# Nanobody substitutions against a CRM domain-containing protein from Thermoprotei

Target sequence: MSSEKEFRRKLERRDVNRIMSTEKAVIRIGVKGLTEGLLNEIKRQLNARGVIKIRVLKSVREKITEEDLKEFLRKINARIISRRGYVYLVAKT

Starting nanobody, numbered sequentially along the chain: QVQLVESGGGLVQAGGSLRLSCAASGRTDSIAIMGWFRQAPGKERESVAAIIVLIGRTHYADSVKGRFTISRDNSKNTVYLQMNSLKPEDTAVYYCAATDLLLGNPPSEYQYWGQGTQVTVSS

In silico complex, binder last:
Amino acid sequence: MSSEKEFRRKLERRDVNRIMSTEKAVIRIGVKGLTEGLLNEIKRQLNARGVIKIRVLKSVREKITEEDLKEFLRKINARIISRRGYVYLVAKT
Amino acid sequence: QVQLVESGGGLVQAGGSLRLSCAASGRTDSIAIMGWFRQAPGKERESVAAIIVLIGRTHYADSVKGRFTISRDNSKNTVYLQMNSLKPEDTAVYYCAATDLLLGNPPSEYQYWGQGTQVTVSS
């Protein structure tokens, strides 16, 4: 068993449910999104917090796909670990 | 705060090809979308192609799909428009544009514009 991957998966599941239920989004993606400035802010928050909640605002929900967000996050070695509607939990890879 | 400089326009016979370039400088870290627009005499400026610069997703006007390709260099500060199978109706001034907005289709959503480059397609 890859102990680190399995350990992270177990912790992430339990923490994910709590975080998605109770915490406010740290990052909100609106019409001024998918810029290098936004990417740098996400990187800063991930470095500080490890795992963050990102909300895609109503104004851009039909303009940003999950695949767009995945590709965007790959630029800073981050990945989506959970989704609830248009709220995403994101961690470093 | 962003400067855009187009190049690559000119005269070409129908069926030919041209490649336009647009170099962005200044505060380019705020750019979300870069795109190409064109305006023929007596017509409104229209979207041709656009790219979300950091992720590479593209959009094309129906009239150019399959013939034109928008792309970017690795620095993401330069975008290109490869125009193949050119037709006389492609004759226009082509403008490079950039925006920090994800709305990206109508000209009113773009904040920065180049001076334009003439493309003329003769029959």
């Amino acid at each position: 068993m890859s102990s680190e991957k399995e350990f992270r998966r177990k912790l992430e599941r339990r923490d994910v449910n709590r975080i998605m239920s109770t915490e406010k989004a740290v990052i909100r993606i609106g019409v001024k999104g998918l810029t290098e400035g936004l990417l740098n802010e996400i990187k800063r928050q991930l470095n500080a917090r490890g795992v963050i909640k990102i909300r895609v605002l109503k104004s851009v929900r039909e303009k940003i796909t999950e695949e767009d967000l995945k590709e965007f996050l790959r630029k800073i070695n981050a990945r989506i670990i959970s989704r609830r509607g248009y709220v995403y939990l994101v961690a470093k890879t | 705060q962003v400067q855009l400089v187009e190049s690559g326009g000119g005269l070409v016979q129908a069926g030919g090809s041209l490649r336009l370039s647009c170099a962005a400088s200044g505060r380019t870290d705020s750019i979300a979308i870069m795109g190409w627009f064109r305006q023929a005499p007596g017509k409104e400026r229209e979207s041709v192609a656009a790219i979300i610069v950091l992720i590479g997703r593209t959009h094309y006007a129906d009239s150019v799909k399959g013939r034109f390709t928008i792309s970017r260099d690795n620095s993401k500060n330069t975008v290109y428009l490869q125009m193949n199978s050119l037709k006389p109706e492609d004759t226009a001034v082509y403008y490079c544009a950039a925006t920090d907005l994800l709305l990206g289709n109508p000209p009113s959503e773009y904040q920065y514009w180049g001076q334009g480059t003439q493309v003329t397609v003769s029959s």

Every structure here, and every gain, loss or tie, is a computed prediction rather than a measurement.

## Step 1: Asp29Asn

Asp29Asn is predicted to be harmless, but without a gain the starting design remains the parent. In the binder's CDR1, Asp29 forms backbone-to-backbone hydrogen bonds with target Glu36 and Gly37, and Asn keeps the bond to Glu36. These are main-chain contacts, which may explain why the charge matters little.

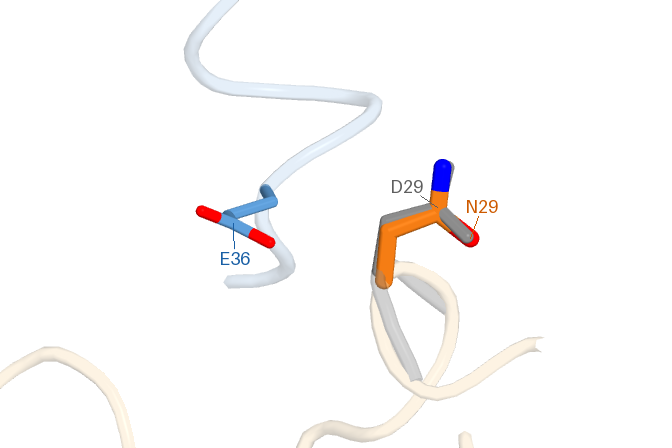
Asp29Asn beside target Glu36, with the old side chain in gray, the new in orange and target residues in blue. The close-ups each come from a single predicted structure, whose polar contacts are dashed; some don't hold up in repeat predictions, and the text doesn't count them.

## Step 2: Leu101Phe

Leu101Phe ranks far lower and is dropped. The CDR3 leucine rests against target Val31 and Lys32, whereas the variant yields no reliable model of the complex. A rigid aromatic ring may be too bulky beside this target loop.

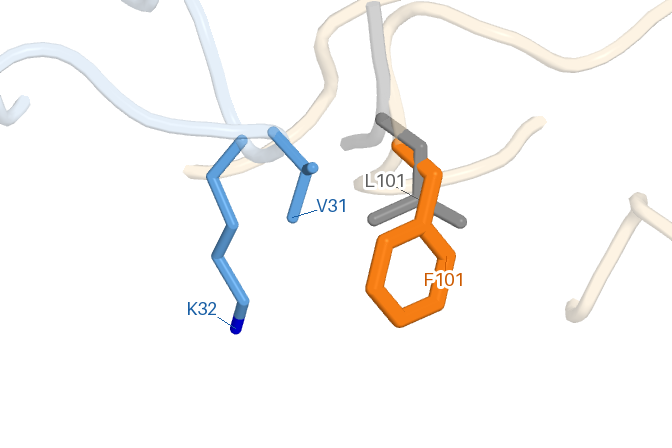
Leu101Phe with target Val31 and Lys32.

## Step 3: Ile52Met/Ile55Arg

Ile52Met/Ile55Arg underperforms badly in silico. In the parent's CDR2, Ile52 contacts target Leu34, and Ile55 lies against the helix bearing Asp68, Glu71 and Phe72. The variant cannot be placed with confidence. Two compact, branched side chains become long and flexible, which could spoil the fit, but either change might be responsible.

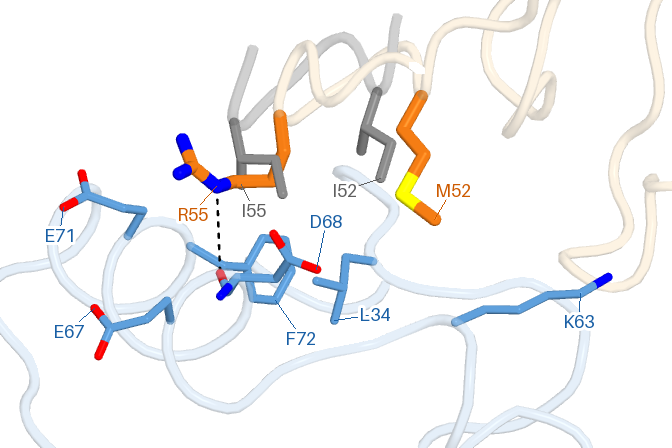
Ile52Met/Ile55Arg near target Leu34, Asp68, Glu71 and Phe72.

## Step 4: Leu54Gly

Leu54Gly is predicted to be very harmful. This CDR2 leucine packs against target Thr35, Glu36 and Phe72, and without it no dependable binding mode emerges. Glycine probably leaves that space empty and may also loosen the loop.

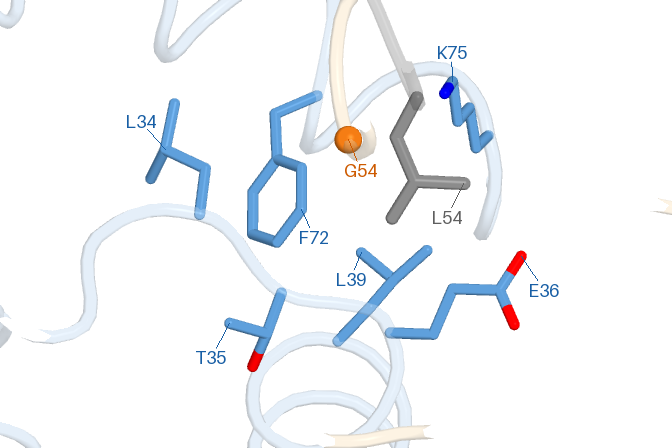
Leu54Gly among target residues including Thr35, Glu36 and Phe72.

## Step 5: Ser30Lys/Leu102Phe

Ser30Lys/Leu102Phe outperforms the parent in silico and replaces it. In CDR3, Phe102 retains leucine's backbone hydrogen bond to target Val31 and its packing on Gly33, Val60 and Ile64, while trading Leu34 for Lys63. Binder Ala32 now meets target Gly33, and binder Asp100 gains a backbone hydrogen bond to that glycine.

CDR1 position 30 only grazes target Thr35 before and after. The broader ring, suited to a largely nonpolar surface, is thus the likelier contributor, though it is not tested alone.

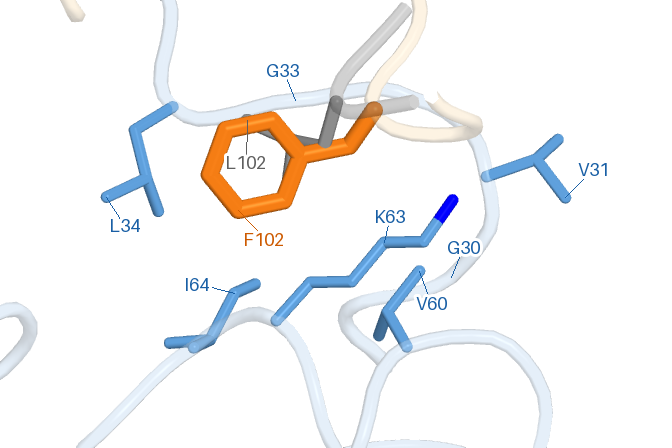
Leu102Phe with target Val31, Gly33, Val60, Lys63, Ile64 and their neighbors.

## Step 6: Asp100Tyr/Phe102Ser

With Asp100Tyr/Phe102Ser, the design ranks much lower and its placement becomes uncertain. Tyrosine cannot reproduce the salt bridge from Asp100 to target Lys32, and serine is too small to cover Gly33, Val60, Lys63 and Ile64 as Phe102 does. Either CDR3 change could account for the drop.

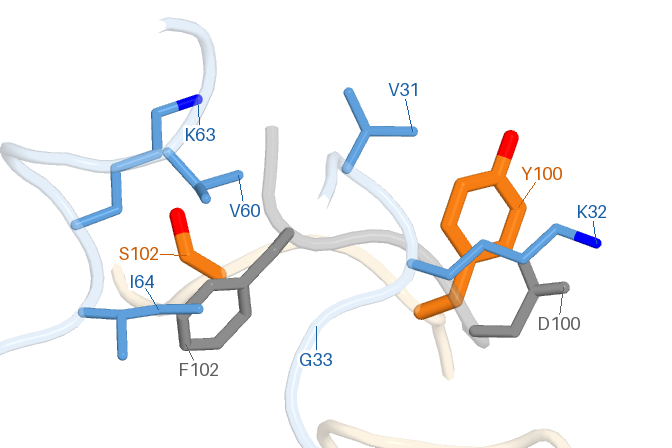
Asp100Tyr/Phe102Ser near target Lys32, Gly33, Val60, Lys63 and Ile64.

## Step 7: Ile52Thr/Asp100Glu

Ile52Thr/Asp100Glu also underperforms by a wide margin, with no trustworthy complex to inspect. Threonine puts a hydroxyl where isoleucine met the nonpolar target Leu34. Glutamate keeps the charge that paired with target Lys32 but holds it farther out. Preserving branching at one site and charge at the other appears insufficient, though their effects cannot be separated.

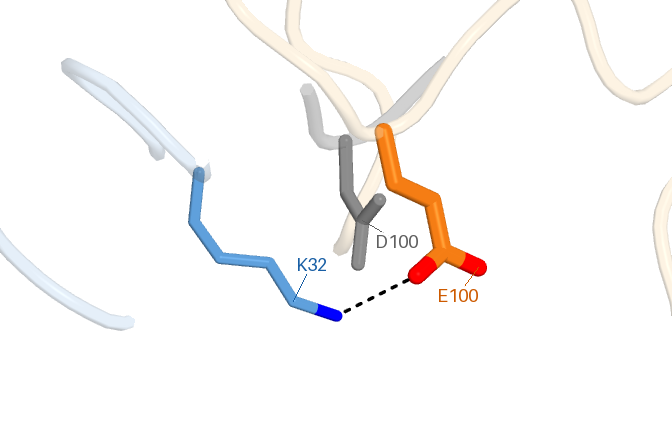
Asp100Glu beside target Lys32.

## Step 8: Ile55Met

Ile55Met alone is predicted to be severely harmful. The parent's packing on target Asp68, Glu71 and Phe72 gives way to an unresolved binding mode. Since methionine is also hydrophobic, this helix face seems to need isoleucine's compact shape as well as its nonpolar character.

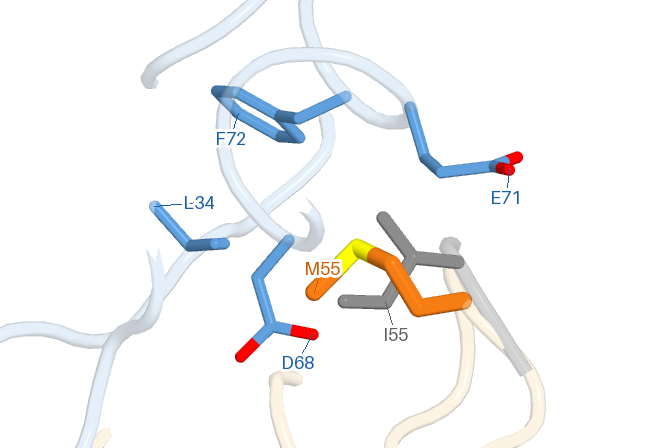
Ile55Met with target Leu34, Asp68, Glu71 and Phe72.

## Step 9: Ile33Val/Leu103Met

Ile33Val/Leu103Met ranks far higher and becomes the parent. Binder position 33, in CDR1, has no consistent target contact with either side chain. In CDR3, Leu103 had a backbone hydrogen bond to target Lys63, which Met103 merely brushes.

These local contacts do not explain the gain. Binder Phe102, however, newly reaches target Ile29 and Lys32, so one or both substitutions may help indirectly by reseating CDR3.

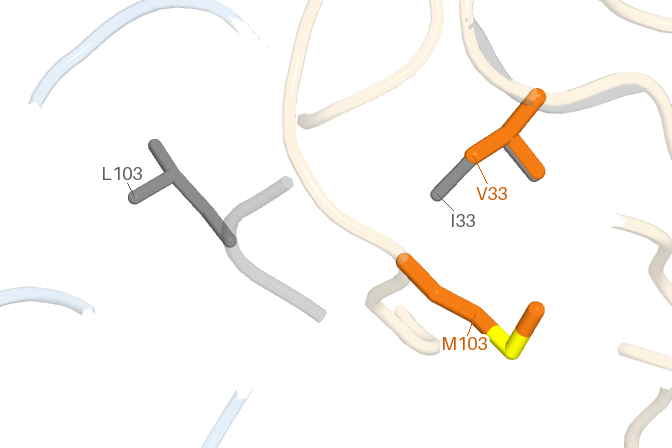
Ile33Val/Leu103Met, with the old binder laid onto the new pose and no target residue near enough to draw.

## Step 10: Arg57Lys/Phe102Tyr

Arg57Lys/Phe102Tyr underperforms in silico and is set aside. In CDR2, lysine keeps arginine's packing and salt bridge with target Asp68 but loses its hydrogen bond to the Lys63 backbone. Tyr102 still contacts target Gly33, Leu34, Lys63 and Ile64, but gives up Ile29, Lys32 and Val60. Lysine's more limited hydrogen bonding, the ring's reduced coverage, or both may be the cost.

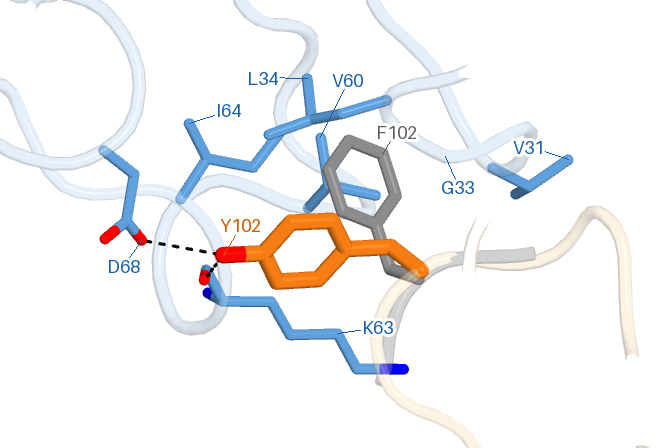
Phe102Tyr among target residues including Gly33, Leu34, Val60, Lys63 and Ile64.

## Step 11: Leu54His/Ile55Thr

Leu54His/Ile55Thr is predicted to be strongly harmful, and no convincing complex forms. In the parent, both side chains meet target Phe72, and Leu54 also has a backbone hydrogen bond to Lys75. Making both more polar plausibly weakens this packing. Given step 8, losing Ile55 could be enough by itself.

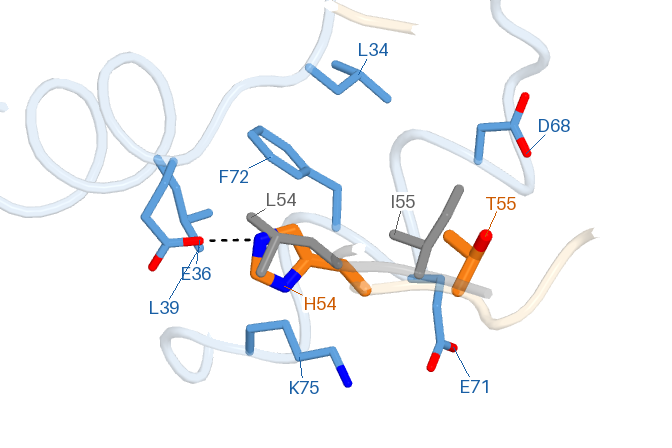
Leu54His/Ile55Thr near target Glu36, Asp68, Glu71, Phe72 and Lys75.

## Step 12: Arg57Ser

Arg57Ser ranks far below the parent, with no reliable placement on the target. Short, neutral serine can neither form the salt bridge to target Asp68 nor easily reach the Lys63 backbone. With step 10, this suggests that the position needs length and positive charge, best supplied by arginine.

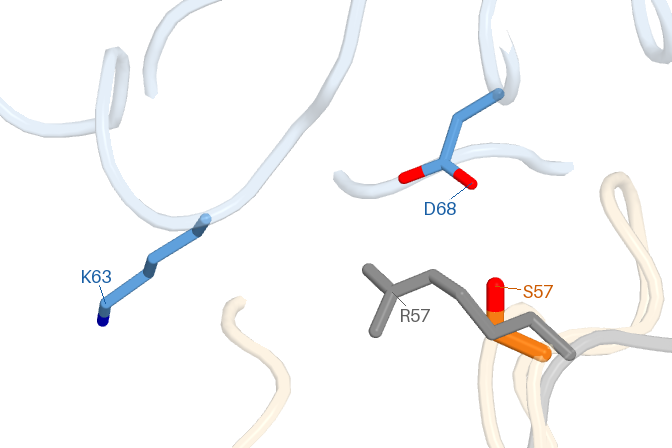
Arg57Ser with target Lys63 and Asp68, the variant laid onto the parent's pose.

## Step 13: Leu101Gly

Leu101Gly is predicted to be helpful and is carried forward. Leucine packed on target Val31, while glycine only skims Val31, Gly33 and Leu34. Packing is also lost between binder Asp100 and target Lys32, and between binder Phe102 and target Leu34.

The contacts therefore do not account for the improvement. Glycine may relieve crowding or allow a better CDR3 turn, which would fit the poor showing of phenylalanine in step 2.

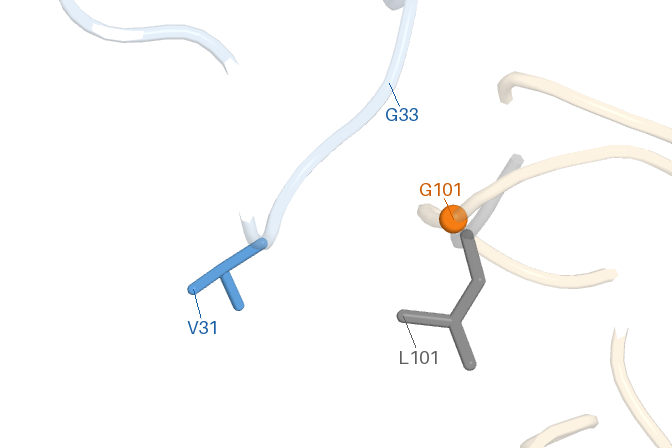
Leu101Gly beside target Val31 and Gly33.

## Step 14: Ala32Met/Asn105Asp

Ala32Met/Asn105Asp underperforms heavily in silico, leaving the binding mode undetermined. Binder Ala32, in CDR1, sits against target Gly33 and Leu34, where methionine may not fit. Asn105, in CDR3, makes no steady target contact, though a new charge could still affect the loop. Crowding at position 32 is the simpler explanation, but it is not isolated.

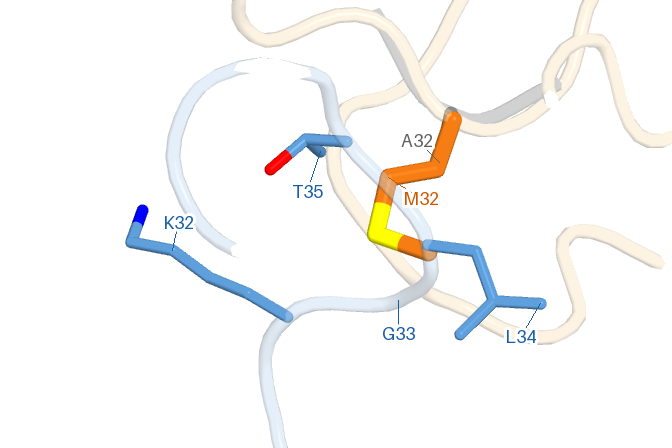
Ala32Met near target Lys32, Gly33, Leu34 and Thr35, the variant laid onto the parent's pose.

## Step 15: Leu54Asn/Phe102Tyr

Leu54Asn/Phe102Tyr ranks about level with the parent, which is retained. Asn54 gives up packing on target Thr35 and Glu36 and the backbone bond to Lys75, but packs on Phe72 and Lys75 and hydrogen-bonds to the Leu34 backbone. Tyr102 keeps most of phenylalanine's packing and bonds to the backbone of target Gly30 and Lys32. Binder Arg57 loses its bond to target Lys63.

New polar contacts may offset these losses. Position 54 can evidently be polar in this combination, and tyrosine at 102 is not always accompanied by the drop seen in step 10.

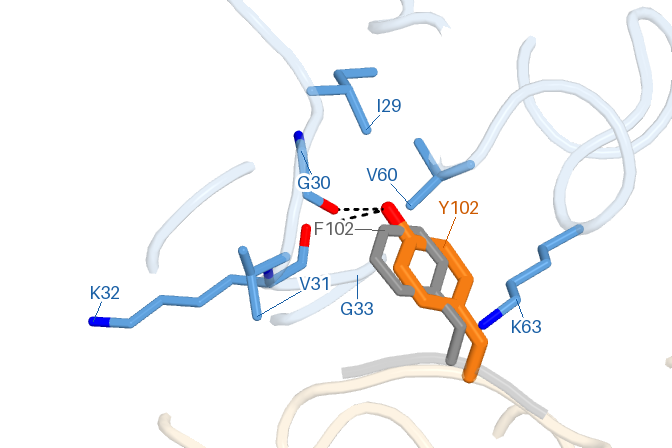
Phe102Tyr with target Ile29 through Gly33, Val60 and Lys63.

## Step 16: Lys30Ile

Lys30Ile is predicted to be neutral, so the parent stands. Both side chains make only glancing contact with target Thr35, which probably explains why charged and hydrophobic residues serve equally well.

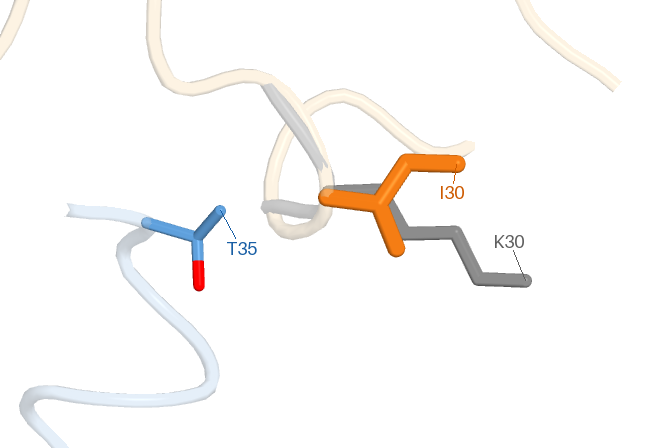
Lys30Ile beside target Thr35.

## What this target wants from a binder

The best design is the one from step 13, carrying Ser30Lys/Ile33Val/Leu101Gly/Leu102Phe/Leu103Met. It ranks far above the starting nanobody and has a confidently predicted interface.

Final sequence: QVQLVESGGGLVQAGGSLRLSCAASGRTDKIAVMGWFRQAPGKERESVAAIIVLIGRTHYADSVKGRFTISRDNSKNTVYLQMNSLKPEDTAVYYCAATDGFMGNPPSEYQYWGQGTQVTVSS

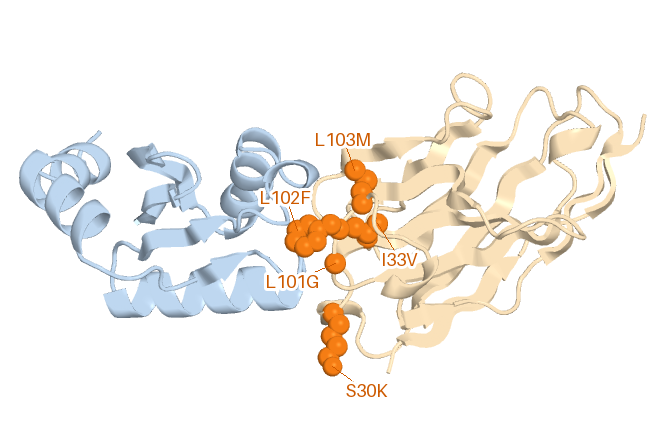
The final complex, with the target in pale blue, the binder in pale orange and side chains that differ from the start as orange spheres.

In CDR3, the predictions favor an aromatic ring at binder position 102, spread over target Ile29 through Gly33, Val60 and Lys63, with glycine before it at 101. Asp100, bonded through its backbone to target Gly33, is worth keeping, although its replacements were only tried in pairs. Binder Val33 and Met103 are favored together despite having little direct contact.

In CDR2, the models prefer Ile55 against the target helix at Asp68, Glu71 and Phe72, and Arg57 paired with Asp68. Position 54 needs a side chain that reaches target Phe72, either leucine or, alongside Tyr102, asparagine. Nonpolar Ile52 and small Ala32 flank target Leu34 and are best retained on the paired evidence available. Binder positions 29 and 30 tolerate the changes in charge tried.

The clearest things to avoid, according to the predictions, are a bulky ring at 101, glycine at 54, a short neutral residue at 57, and even a hydrophobic replacement such as methionine at 55.